Refining a minibinder against the chemotaxis protein CheW

An isoleucine on a strand of CheW, a chemotaxis protein from Aeromonas, offered a binder two things at once: a backbone available for hydrogen bonding and a nonpolar side chain to pack against. A 76-residue minibinder was modelled over this site and mutated step by step. All structures and binding outcomes described here came from computation rather than measurement.

Target sequence: MRDKLAPDTSAHFHCVTFMLGGELYGIDIGCIREIIEFEGMTPVPMMPRFVRGIINLRGAVVPVIDLSIRFGRGQTLLQPTTCVAILSLPNSTGEEQEIGMLLDAVCEVLEIRSDAIEPAPTFGTHIRGDFIQGVVTIDQQFAILLDMHRALSIAELSAMAEAATEQQFSPEQGG

Starting binder: GIKLYDKGMGQIFIRIEKNEKGDYEAHVKMKKFLSPDEVEEEKETIIVKPEDDLYDVLYEINKEAFEKLEEFLKRQ

The two are predicted to dock like this:
Amino acid sequence: MRDKLAPDTSAHFHCVTFMLGGELYGIDIGCIREIIEFEGMTPVPMMPRFVRGIINLRGAVVPVIDLSIRFGRGQTLLQPTTCVAILSLPNSTGEEQEIGMLLDAVCEVLEIRSDAIEPAPTFGTHIRGDFIQGVVTIDQQFAILLDMHRALSIAELSAMAEAATEQQFSPEQGG
Amino acid sequence: GIKLYDKGMGQIFIRIEKNEKGDYEAHVKMKKFLSPDEVEEEKETIIVKPEDDLYDVLYEINKEAFEKLEEFLKRQ
């Protein structure tokens, strides 16, 4: 029997966990639109450094971000297990934007009680605190719960979408 | 649930499109690594009617997809 769809309540955080650079992260399950194989990307000059490139997704140009760069930890090492999560995040006008994110591996879906989420520590992390919703312990391992809206500012999301669209200009379509 | 990175045993890919009826159609591809050179693959399709909130659609798709992955990985 399939479990019924259960909208999130204020008492729980529903997330997908993933590995990046040896650390475990979590993001809101409702942000993930797709999980696709990494098959390469096209570098784009003039974009912020954490934008590793663009991909063509069903005819649309989608920027691919590297959170390791965003967090000041250098570039993600591309491996056979590397994949891309396609996120759907609202911009400043409330429109959904698609952004790709490099992952080393996708792990699991978890329901996390809000009272199990602790504030980010002030020591021992190189990640800006305003990017972190909190931390939680999962099977004796810390997971860093990210606030993707704060980790990618509205201005940066708009700039990434605008730059990606300009890269995809294709003026001659017959038809 | 099952921790995929602890096992090193599987991957999941999910591609979502709208079909001609306007429903969301998620194409799920799952891989199970039996050895470095031996991979089993299974594909599933999840169809979800449009909801008022995209969050609810994505939640349902992802929850069901990972449940299918868990079952696939447990199979002998």

Each step was compared with the parent sequence, meaning the best design up to that point. All mutations were in the binder.

The first step made I14->R and E64->Q. I14, on the binder's first strand, shared a backbone hydrogen bond with target I35, while E64, on the second helix, had no lasting contact. Predicted affinity was far lower, and the binder could not be placed reliably. A charged side chain may have disrupted the strand pairing, although the mutations were not tested separately.

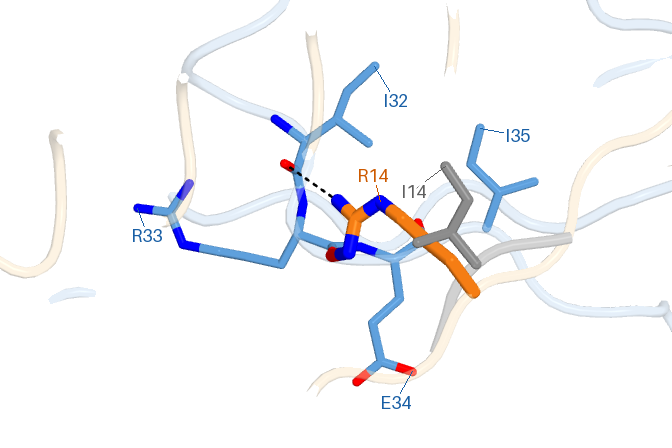
I14->R is shown with the old side chain in gray, the new one in orange, and target I32, R33, E34 and I35 in blue. Throughout, dashed lines are the polar contacts of just the one model drawn; only those that persist from model to model count as bonds in the text.

Step two combined F13->L and N62->F. On the first strand, F13 lay against target I35, I36 and E37. On the second helix, N62 touched target I29 and hydrogen-bonded to the backbone of I32. This design ranked better and became the parent sequence. L13 kept the same partners, while F62 traded the hydrogen bond for packing against target I29, I32 and I35. An aromatic ring probably suited these isoleucines better than an amide, enough to offset losses that included the salt bridge from binder K29 to target E37.

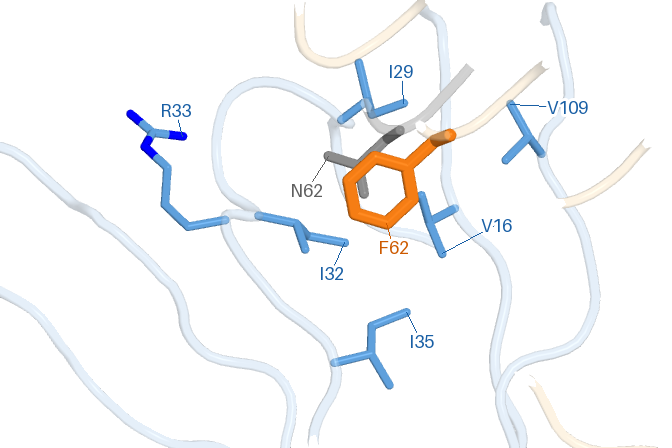
N62->F is shown among target V16, I29, I32, I35 and V109.

Next came I14->F and I16->Y, where I14 paired with target I35 and I16 only grazed target R33 and E34. Predicted affinity was lower. F14 kept the backbone bond and Y16 hydrogen-bonded to target I32 and R33, but binder F62 lost target I35 and binder R15 lost target I36. The larger rings may have shifted the strand at the expense of existing packing.

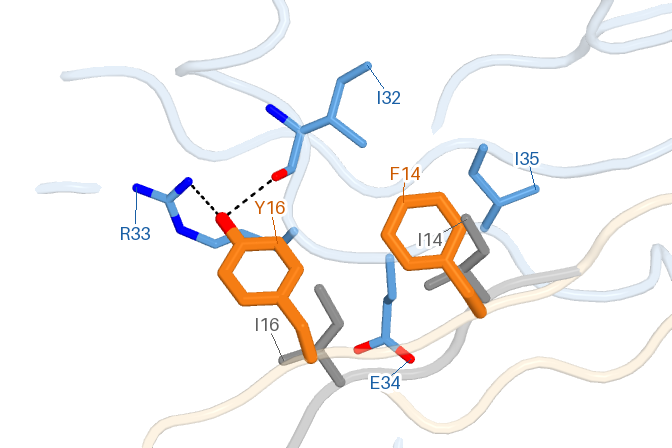
I16->Y and I14->F are shown beside target I32, R33, E34 and I35.

Step four made D56->Q and Y59->L on the second helix. D56 had no steady partner, whereas Y59 rested on target H14, I29 and V109. The ranking hardly moved. Q56 stayed free and L59 reached only H14, suggesting that the tyrosine's wider reach was not essential.

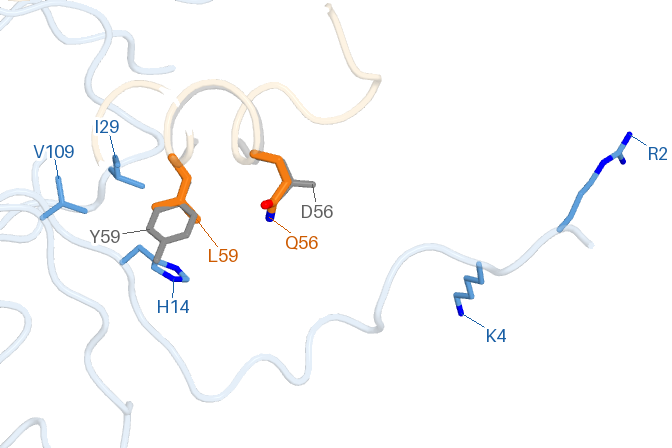
Y59->L and D56->Q are shown with target H14, I29 and V109.

On the first helix, K3->R and Y5->F replaced a lysine salt-bridged to target D139 and a tyrosine lying against target C107. Predicted affinity stayed about the same. R3 merely brushed target E108 and D139, as F5 did C107, so the original contacts probably contributed little.

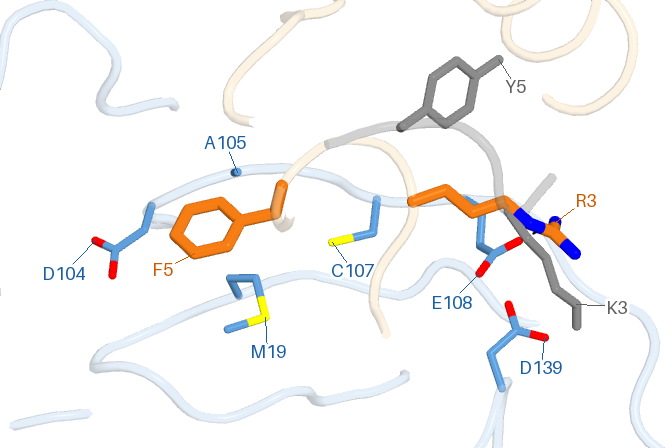
K3->R and Y5->F are shown near target C107, E108 and D139, with the old binder overlaid on the new pose.

Step six paired I14->N with Y55->W. I14 held the backbone bond to target I35, and Y55, on the second helix, packed against target H14, I29 and G30 while hydrogen-bonding to H14. The design ranked far worse, with no dependable bound arrangement. Asparagine may have weakened the strand, or tryptophan may have been too bulky, and the contacts could not settle which.

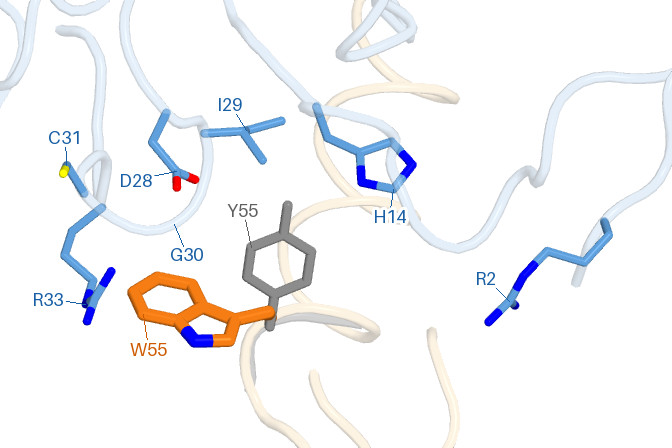
Y55->W is shown near target H14, D28, I29 and G30.

Step seven tried K7->I and L13->F. K7, on the first helix, made no steady contact, and L13 touched target I35, I36 and E37. Predicted affinity was essentially unchanged. F13 met the same residues, and binder K29 regained its salt bridge to target E37. Since restoring F13 cost nothing evident, the gain in step two probably came from F62.

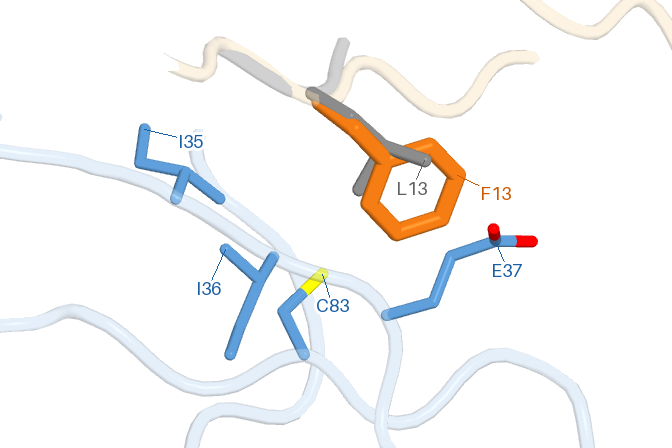
L13->F is shown against target I35, I36, E37 and C83.

The same free lysine and packed leucine were then mutated as K7->E and L13->F. This version ranked level with the parent sequence. F13 also reached target C83 and the salt bridge to target E37 returned, without apparent benefit. Binder position 7 seemed indifferent to charge.

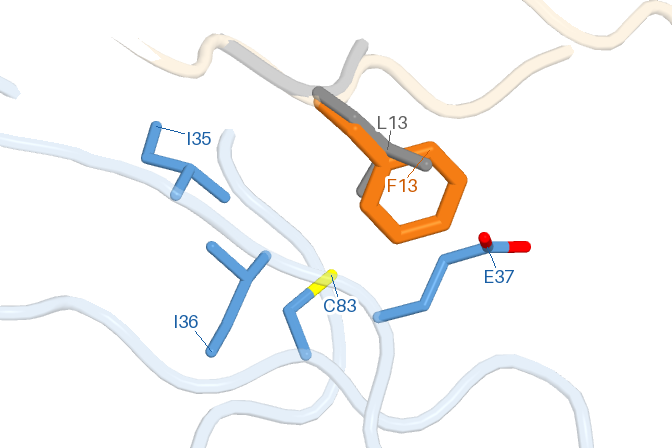
L13->F is shown with target C83 and the strand from I35 to E37.

Step nine made L13->K and Y55->G, at the leucine on target I35, I36 and E37 and the tyrosine on target H14, I29 and G30. The result was a much lower predicted affinity. K13 retained only I36, G55 scarcely reached G30, and binder R15 came away from target I36. Stripping packing from two patches at once was the likely cause, though neither mutation could be blamed alone.

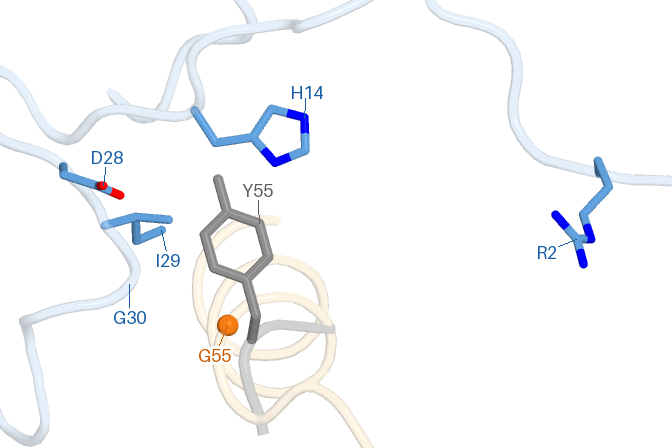
Y55->G is shown beside target H14, D28, I29 and G30.

K29->Y and D53->W followed. K29, on the second strand, lightly touched target E37, and the loop residue D53 had no regular partner. The design ranked worse. Y29 made no lasting contact, while W53 lay against target L5, A6 and P7. The contacts did not explain the drop, but they showed that touching more of the target need not help.

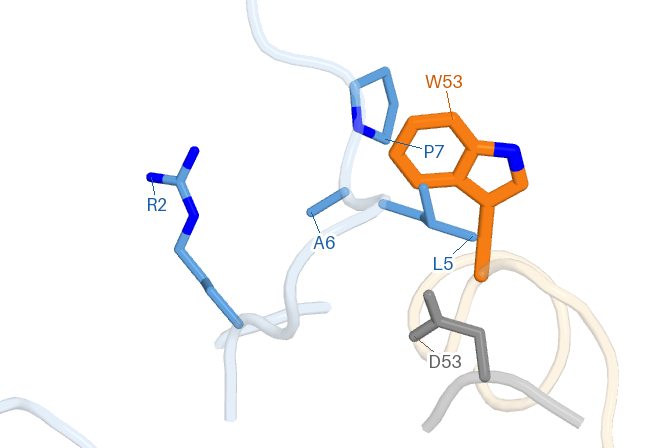
D53->W is shown with target R2, L5, A6 and P7.

Step eleven joined L13->F, at the leucine over target I35, I36 and E37, with D53->N, at the free loop aspartate. There was little change in predicted affinity. F13 packed against target I36, E37 and C83, and N53 stayed unengaged. Leucine and phenylalanine again appeared interchangeable.

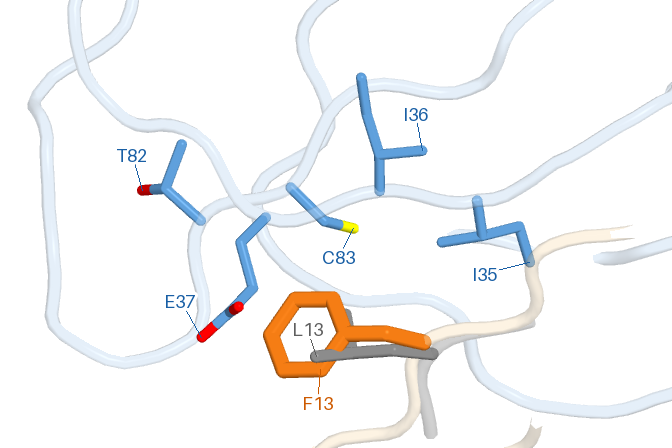
L13->F is shown near target I35, I36, E37, T82 and C83.

Step twelve introduced K7->E and L54->R. K7 had no steady partner, and L54, on the second helix, skimmed target R33. Predicted affinity came out lower. R54 sat close to the like-charged R33, and binder R15 lost its packing on target I36. Because K7->E had been tolerated earlier, repulsion between the arginines was the likelier explanation.

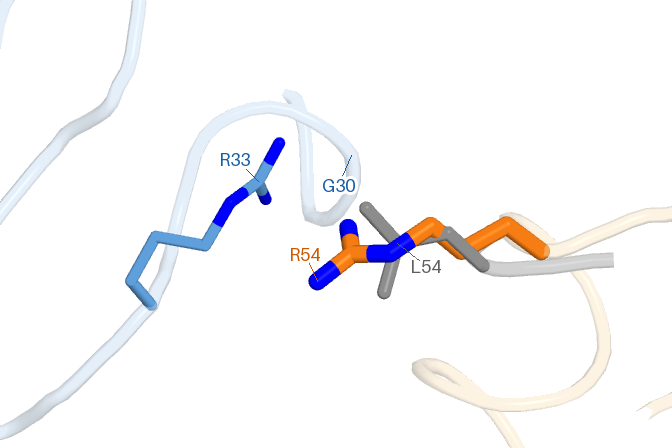
L54->R is shown beside target G30 and R33.

Then came D56->A, at a residue without stable contacts, and F62->M, at the ring lying on target I29, I32 and I35. The pair ranked worse. A56 remained free, and M62 kept I29 and I32 but lost I35. A flexible methionine probably covered this nonpolar patch less fully than the ring.

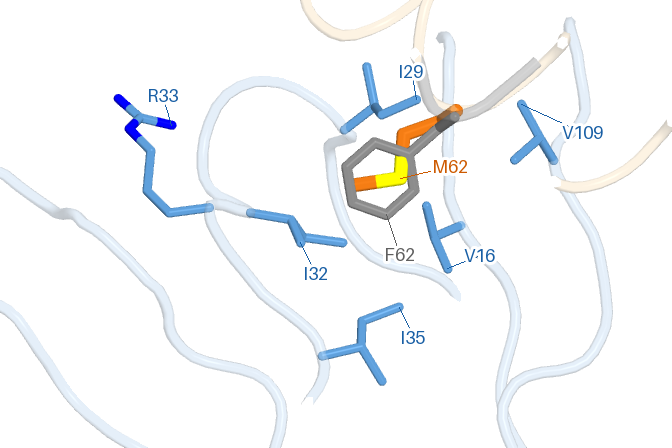
F62->M is shown among target V16, I29, I32, I35 and V109.

Step fourteen made Y5->M and D6->A on the first helix, where Y5 touched target C107 and D6 had no steady contact. Predicted affinity was higher, and both mutations entered the parent sequence. M5 packed against target V106 and C107, A6 met target M19, and binder F62 gained target V109. A less polar helix face may have settled more closely on this surface, though the credit could not be divided.

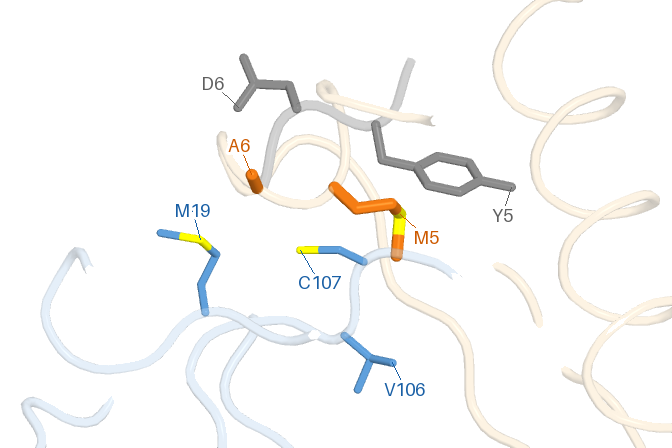
Y5->M and D6->A are shown with target M19, V106 and C107, with the old binder overlaid on the new pose.

The new parent sequence received I2->L and D53->S, both in loops. I2 just reached target C107 and E108, while D53 was unengaged. The design ranked about the same and was not kept. L2 packed more fully against those residues and S53 stayed free, suggesting that extra contact at the binder's tip added little.

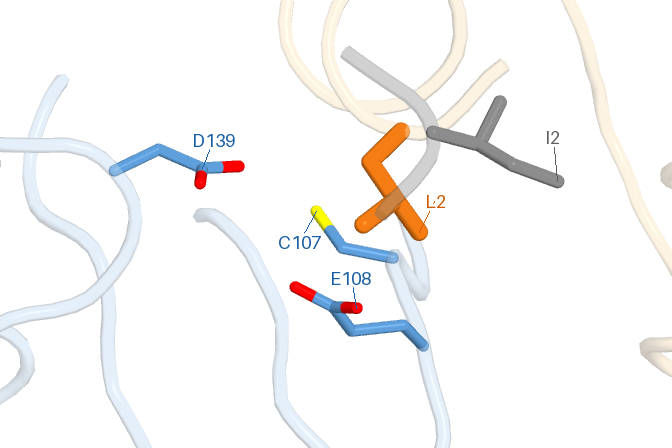
I2->L is shown near target C107, E108 and D139.

The best design came from step fourteen and carried Y5->M, D6->A, F13->L and N62->F. It ranked far better than the start, and its interface was predicted with confidence.

Final binder: GIKLMAKGMGQILIRIEKNEKGDYEAHVKMKKFLSPDEVEEEKETIIVKPEDDLYDVLYEIFKEAFEKLEEFLKRQ

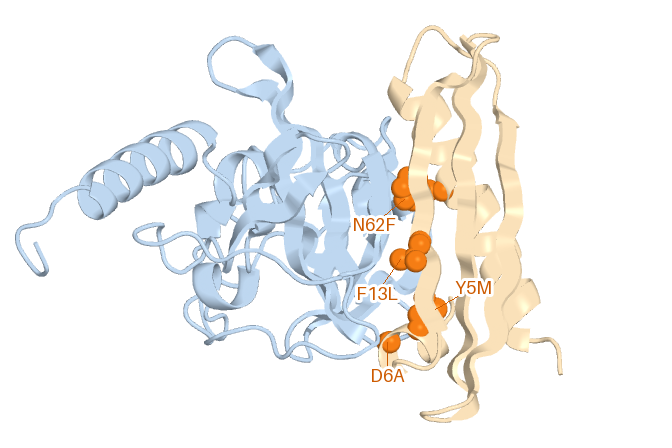
The final complex is shown with the target in pale blue, the binder in pale orange, and side chains that differ from the start as orange spheres.

Against CheW, the predictions favored a paired strand flanked by nonpolar packing. On that strand, they favored isoleucine at binder position 14, backbone-bonded to target I35, and either leucine or phenylalanine at 13. On the second helix, they favored phenylalanine at 62 over target I29, I32, I35 and V109, with Y55 retained against target H14 and F66 against the target strand from V106 to V109. On the first helix, they preferred methionine at 5 together with alanine at 6, facing target M19, V106 and C107. Binder K31 kept a salt bridge to target E37, but a second one from K29 brought no evident gain.

The warnings all came from paired mutations and were therefore less certain. The predictions argued against polar or charged residues at binder positions 13 and 14, aromatic rings at both 14 and 16, tyrosine at 29 with tryptophan at 53, glycine or tryptophan at 55, methionine at 62, and a positive charge at 54 beside target R33.